Q: The target is an ABM domain-containing protein from Gammaproteobacteria, with this sequence: MYGFILHAHTRPERAEAFEQLFRAYVEPSRAEPGCVQYHMLRDAADPSQFIFFEVWASREAFAEHTALPHMRAFSERRMDYLQRDFEIREIEMLSA

The starting minibinder is: SRSARIEQPFISILQALIKQLKEGASKDSSREAFGLNYEVIEKDGFLTPPIIALIKEIQKLLQ

Computed backbone of the complex, before any changes:
Amino acid sequence: MYGFILHAHTRPERAEAFEQLFRAYVEPSRAEPGCVQYHMLRDAADPSQFIFFEVWASREAFAEHTALPHMRAFSERRMDYLQRDFEIREIEMLSA
Amino acid sequence: SRSARIEQPFISILQALIKQLKEGASKDSSREAFGLNYEVIEKDGFLTPPIIALIKEIQKLLQ
Repeated sequence: MYGFILHAHTRPERAEAFEQLFRAYVEPSRAEPGCVQYHMLRDAADPSQFIFFEVWASREAFAEHTALPHMRAFSERRMDYLQRDFEIREIEMLSA
Repeated sequence: SRSARIEQPFISILQALIKQLKEGASKDSSREAFGLNYEVIEKDGFLTPPIIALIKEIQKLLQ
């Protein structure tokens, strides 16, 4: 299992565009064979701050996810949306 | 195969954009999300009949 919390610090003026884009990516990501958990969250007080809670079957499964054409296309342009690059913190699942 | 795996995500993505537009999502933000994905679909040659139909529906909703 490879699990993490990802923080996306969007530019305030790009937050709506980022949300619409990634809302469209939730279901296809969940449908990937290697996806165990995929949750898109937003800070309740700051609409520019997004959090993704993701668990993948392996690091290789996550690498396959990031290699998909739509994910690579976003990655090339990600700083157009972000104040700073993604912050990723690996986590351990302690409960079922 | 690579084609089957890649085509299915775009079907789901375009369906989600259609749903968002029908639920009142901003046309400007939706147009941007559509444009990014359309660029990939066109560049990589994934214009299949089901995807073309979804693209036409989105373009109509964005008018």

A: The structures come from models, and every effect on binding is predicted from those modelled interfaces rather than measured.

Q: In the binder's second helix, S29 rests against the target's A17 and Q20. What does S29N do?

A: It ranks better and becomes the working design. Asparagine keeps both contacts and adds a hydrogen bond to the target's Q20. Its amide reaches farther than serine's hydroxyl, which probably helps it meet this polar neighbor.

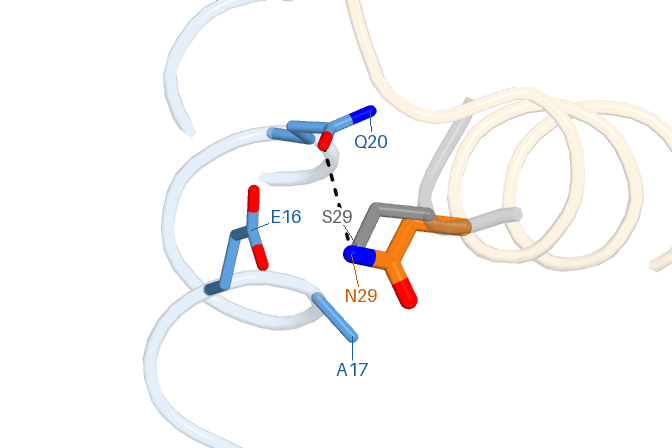
S29N beside the target's E16, A17 and Q20, with the old side chain in gray, the new one in orange and target residues in blue. In every panel, a dashed line is a polar contact in that particular model; some don't hold up in repeat predictions, and the text doesn't count them.

Q: The binder's I13, in the first helix, lies against the target's Y25 and H70. How does I13M fare?

A: The design ranks far worse. Methionine touches the target's A24 and Y25 but leaves H70, and the binder's N29 loses its hydrogen bond to the target's Q20. Both side chains are hydrophobic, so the likely issue is shape: branched isoleucine seems to fit against the two rings better than a flexible, unbranched chain.

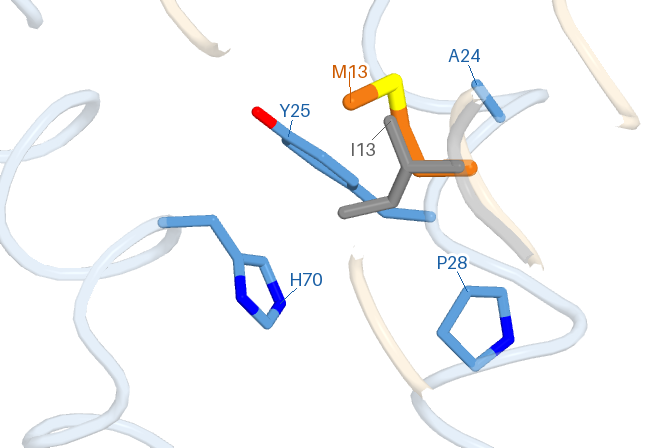
I13M with the target's A24, Y25, P28 and H70.

Q: F46 sits in a binder loop and contacts the target's P69. What about F46K?

A: That ranks worse. Lysine makes no lasting contact with the target, and the binder's F10 also comes away from P69, although its L36 picks up the target's R77. Aromatic rings stack well against proline, and a mobile, charged side chain is probably a poor substitute.

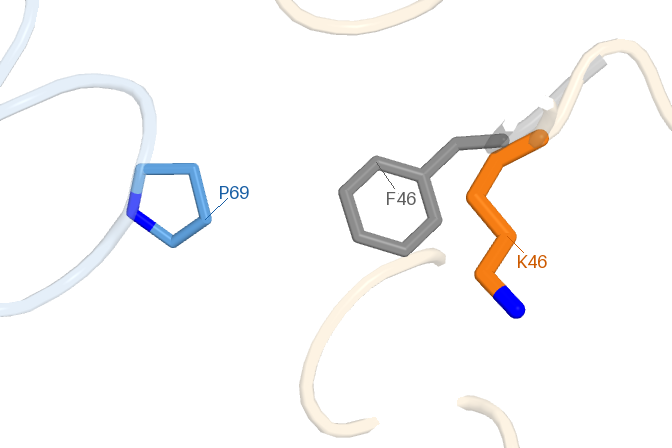
F46K near the target's P69.

Q: In the binder's second helix, L36 meets the target's L21, A73 and F74. What happens with L36F?

A: It ranks far worse. Phenylalanine keeps those neighbors and adds the target's R77. Elsewhere, the binder's N29 gains contact with the target's E16, but both N29 and the binder's Q20 lose their hydrogen bonds to the target's Q20. The bulkier ring may shift the helix enough to disturb the rest of the interface.

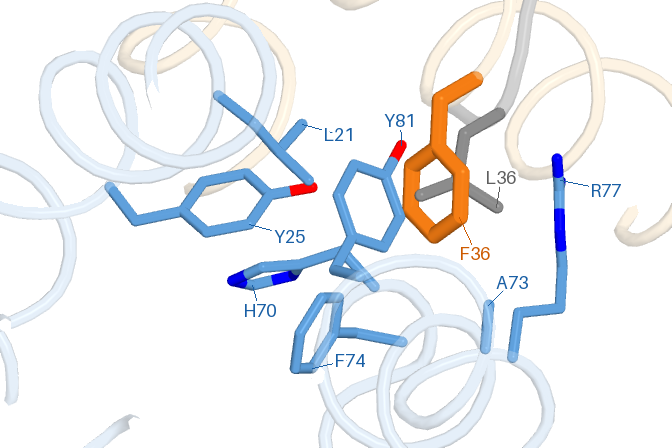
L36F among the target's L21, Y25, H70, A73, F74, R77 and Y81.

Q: Also in that helix, the binder's S30 hydrogen-bonds to the target's Q20, and D44 only grazes the target's P69. How does S30A/D44E compare?

A: The pair ranks better, and both edits enter the working design. Alanine gives up the hydrogen bond and just brushes the target's Q20, while glutamate settles against P69. The binder's L36 loses touch with the target's F74. Glutamate's extra methylene may improve the packing, and both new residues favor a helix more than the old ones, but neither edit can be credited alone.

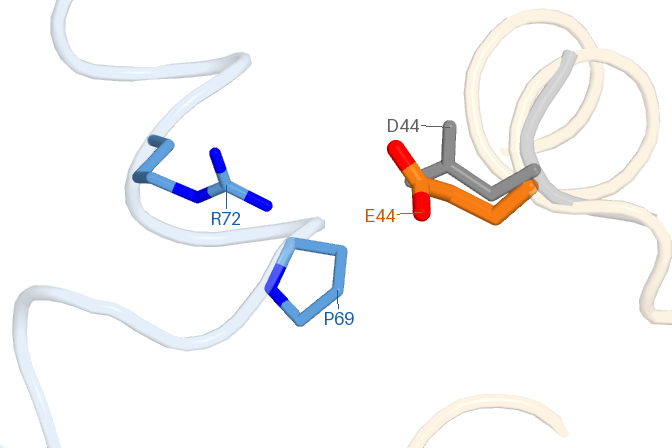
D44E with the target's P69 and R72.

Q: The binder's own Q20, in the first helix, hydrogen-bonds to the backbone of the target's Q20, and the binder's E44 rests on the target's P69. What comes of Q20E/E44R?

A: This design ranks worse. The new glutamate hydrogen-bonds to the backbone of the target's A24 instead, and arginine hardly reaches P69. The binder's S26 also loses its backbone hydrogen bond to the target's Q20. A charged glutamate cannot donate a hydrogen bond as glutamine does, which may matter, though the weaker P69 contact could be responsible too.

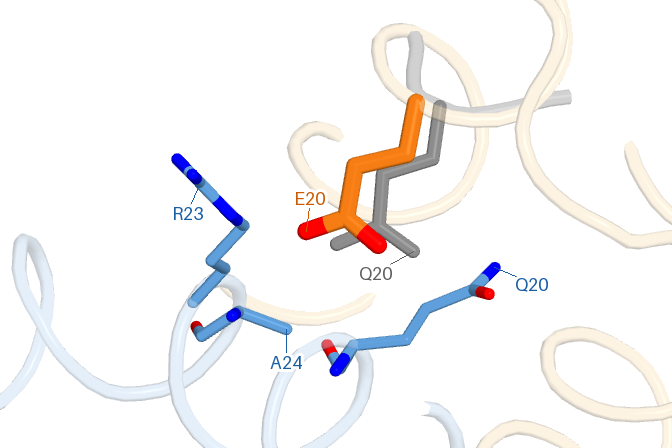
Q20E with the target's Q20, R23 and A24.

Q: Back at the binder's I13, against the target's Y25 and H70, how does I13V do?

A: Valine ranks worse. It keeps Y25 but loses H70, and the binder's F10 loses H70 as well. Valine has isoleucine's branching with one carbon fewer, so branching alone appears insufficient without the reach.

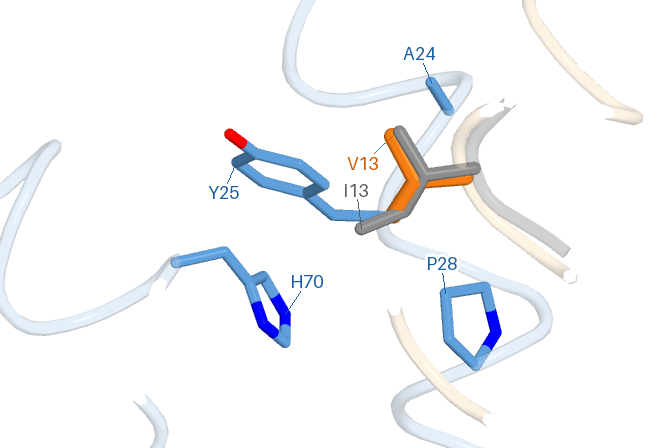
I13V with the target's A24, Y25, P28 and H70.

Q: The binder's A16, in the first helix, touches the target's A24, and its N29 now simply rests against the target's A17 and Q20. What is the result of A16G/N29M?

A: Together they rank far worse. Glycine has no stable target contact, while methionine keeps A17 and Q20 and adds the target's E16. Glycine removes a packing methyl group and tends to loosen helices, and methionine puts a nonpolar chain in largely polar surroundings. Either could account for the drop.

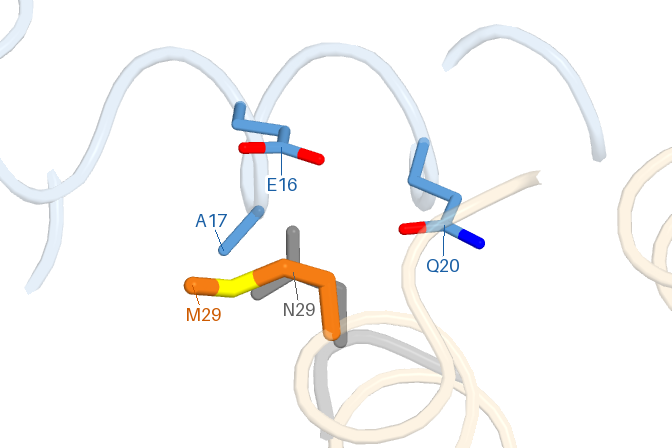
N29M beside the target's E16, A17 and Q20.

Q: E32, in the binder's second helix, forms a salt bridge with the target's R14, and both hydrogen-bonds to and leans against the target's Y81. What about E32Y?

A: It ranks far worse. Tyrosine still lies against Y81, but the salt bridge and hydrogen bond are gone. The binder's N37 loses its packing against the target's Y25, while N29 gains a hydrogen bond to the target's E16. The site probably needs a carboxylate, which can pair with arginine and accept a hydrogen bond from tyrosine at once.

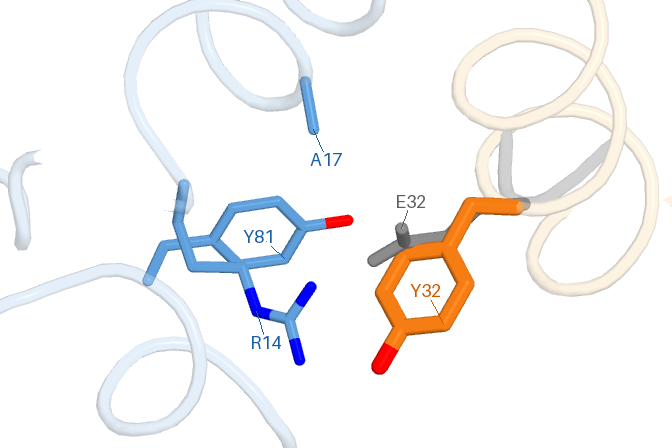
E32Y with the target's R14, A17 and Y81.

Q: In the first helix, the binder's S12 contacts the target's P28. Where does S12Y land?

A: It ranks about the same, so serine stays. Tyrosine spreads across the target's E27, P28 and A31, and the binder's Q20 gains a hydrogen bond to the target's Q20. There seems to be room for a ring here, but the contacts don't explain why the extra coverage brings no benefit.

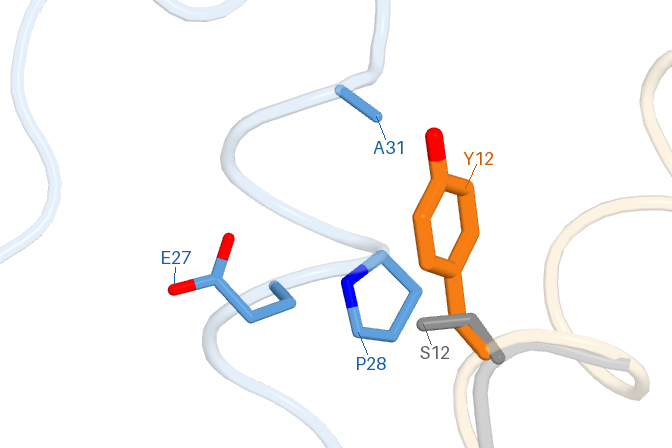
S12Y with the target's E27, P28 and A31.

Q: What does I13Y do to the binder's contact with the target's Y25 and H70?

A: The design ranks far worse. Tyrosine touches the target's A24 and Y25 and misses H70. The binder's L17 leaves the target's A24, and its A33 and L36 both leave the target's L21. New contacts form from the binder's P9, A25 and L36 to the target's L68, Q20 and F74, respectively. The ring is probably too large for this spot and unseats the hydrophobic center of the interface.

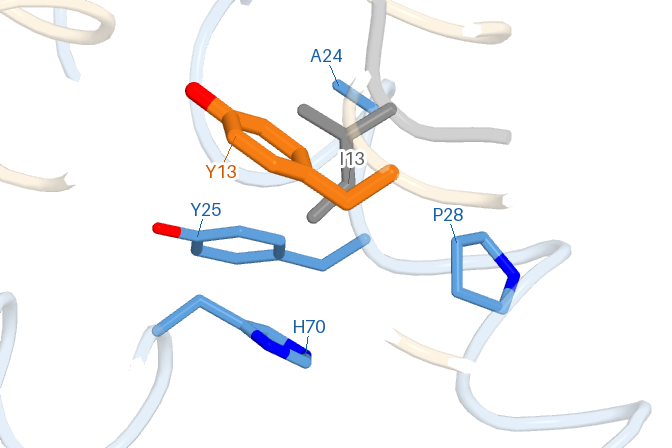
I13Y with the target's A24, Y25, P28 and H70.

Q: S26, in the loop after the binder's first helix, hydrogen-bonds through its backbone to the target's Q20. How does S26N rank?

A: About the same, and the edit is not kept. Asparagine makes the same backbone bond, and the binder's N29 adds a hydrogen bond to the target's E16. Because position 26 works through its main chain, exchanging small polar side chains probably matters little.

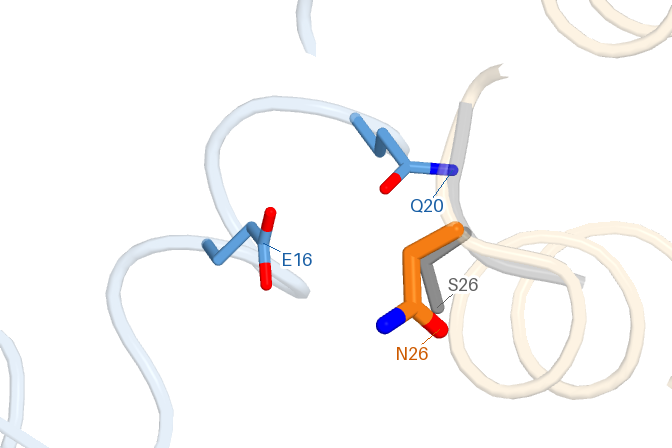
S26N with the target's E16 and Q20.

Q: The binder's A25, in that loop, lightly brushes the target's Q20, while its I13 lies against the target's Y25 and H70. What happens with I13N/A25L?

A: The pair ranks far worse. The prediction cannot place this binder reliably on the target, so there are no new contacts to interpret. A polar amide at position 13 is a plausible cause, given the other substitutions there, but this design alone cannot separate the two edits.

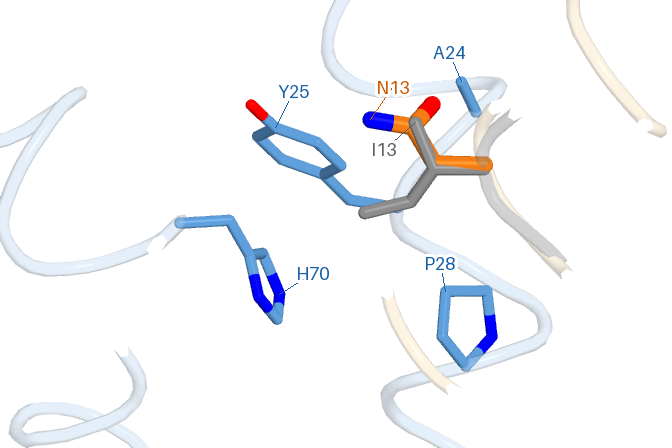
I13N laid onto the earlier design's pose, with the target's A24, Y25, P28 and H70.

Q: In the working design, the binder's L36 sits against the target's L21 and A73. What about L36E?

A: Glutamate ranks worse. It lies along the target's R77, forms a salt bridge with it and hydrogen-bonds to the target's Y81, but gives up L21 and A73. The polar gains apparently do not repay the lost hydrophobic packing. Taken with L36F, this suggests that both leucine's size and its nonpolar character matter.

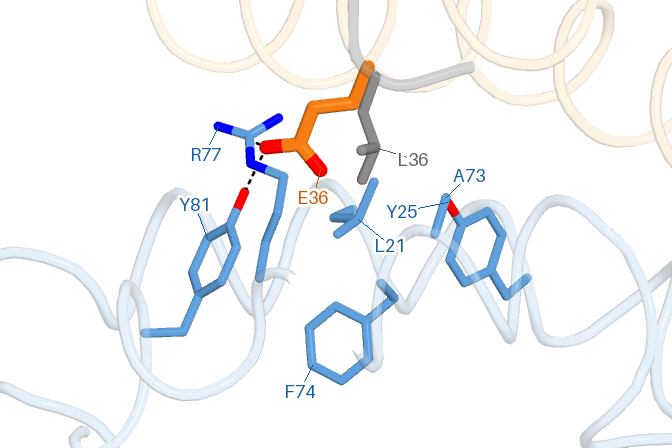
L36E among the target's L21, Y25, A73, F74, R77 and Y81.

Q: P9, in the binder's first helix, makes only glancing contact with the target's P28 and H70. How does P9A fare?

A: It ranks better and joins the working design. Alanine touches the same residues just as lightly, so the contacts don't explain the gain. Proline lacks the backbone NH used in helical hydrogen bonding, and alanine may steady the helix that carries the binder's F10 and I13.

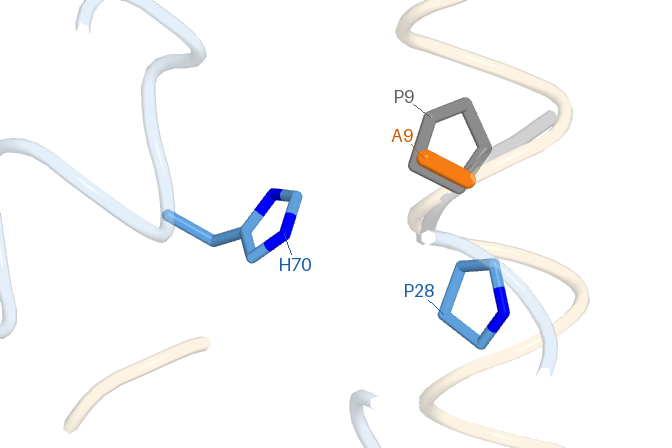
P9A with the target's P28 and H70.

Q: Q59, in the binder's third helix, has no regular contact with the target. What does Q59A do?

A: The ranking is essentially unchanged, and glutamine stays. Alanine makes no contact either. Both residues suit a helix, so a swap away from the interface probably has little to alter.

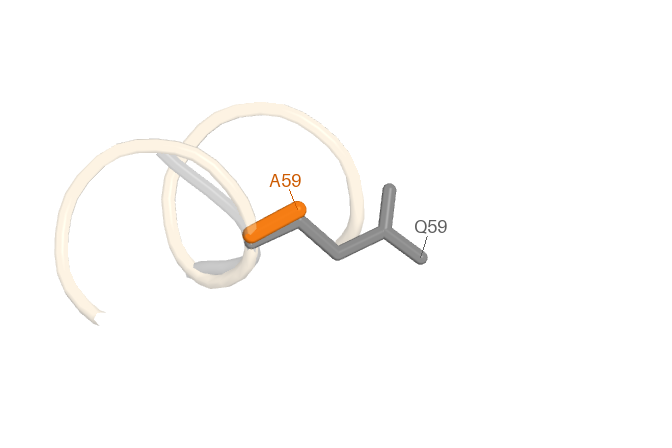
Q59A, with no target residue close enough to be drawn.

Q: What about A25L alone, at the binder loop position that skims the target's Q20?

A: It ranks level with the working design and is not carried forward. Leucine makes fuller contact with the target's Q20, as does the binder's Q20, and the binder's Q20 and N29 each gain a hydrogen bond to it. Why these additions don't help is unclear. Leucine's being tolerated does point to I13N as the likely problem in the earlier pair, although that design still had P9.

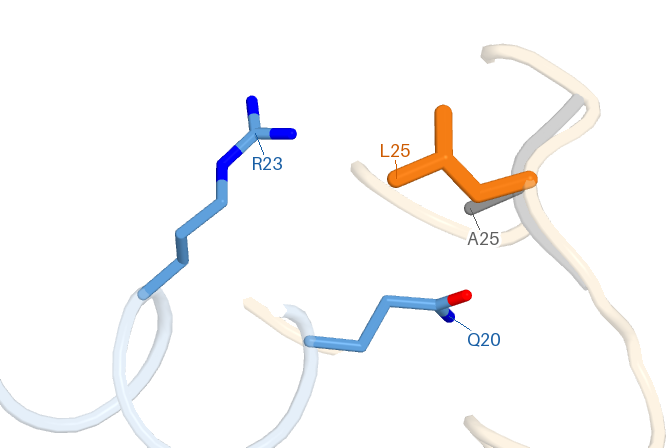
A25L with the target's Q20 and R23.

Q: Which design comes out best overall?

A: The one carrying P9A/S29N/S30A/D44E, which ranks far better than the start and has a confidently predicted interface. Its sequence is: SRSARIEQAFISILQALIKQLKEGASKDNAREAFGLNYEVIEKEGFLTPPIIALIKEIQKLLQ

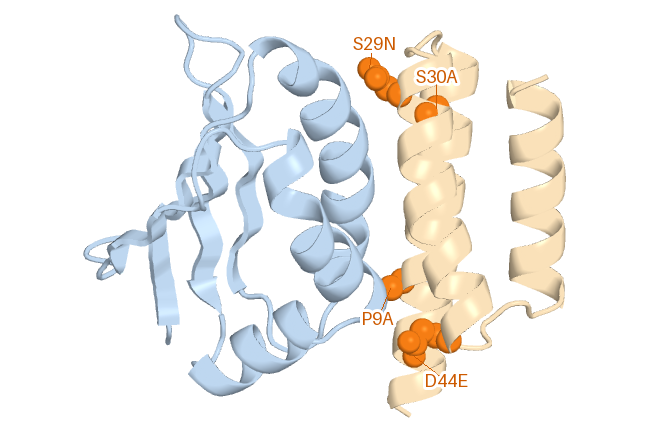
The final complex, with the target in pale blue, the binder in pale orange and the side chains that differ from the start as orange spheres.

Q: What does this target want from a binder?

A: The predictions favor two helices with closely fitted hydrophobic side chains. On the binder, that means isoleucine at 13 against the target's Y25 and H70, and leucine at 36 against the target's L21 and A73. Phenylalanine is preferred to lysine at binder position 46, by the target's P69. The binder's I6, F10 and V40 also cover that proline, its A16 and L17 meet the target's A24, and its A33 meets L21, though none of these is tested alone.

Among the polar contacts, the predictions favor glutamate at binder position 32, paired with the target's R14 and Y81, and asparagine over serine at 29, beside the target's A17 and Q20. The binder's Q20, A30 and E44 are supported only by paired edits, and its N37 hydrogen-bonds to the target's Y25 but is never varied. Alanine is favored over proline at binder position 9, while 12, 25, 26 and 59 tolerate the substitutions tried.

The changes to avoid in the binder are reshaping the side chain at 13, adding bulk or charge at 36, removing the acid at 32 and, less certainly, putting glycine at 16. Extra contacts alone do not improve predicted binding, especially when they cost the hydrophobic fit or the salt bridge to the target's R14.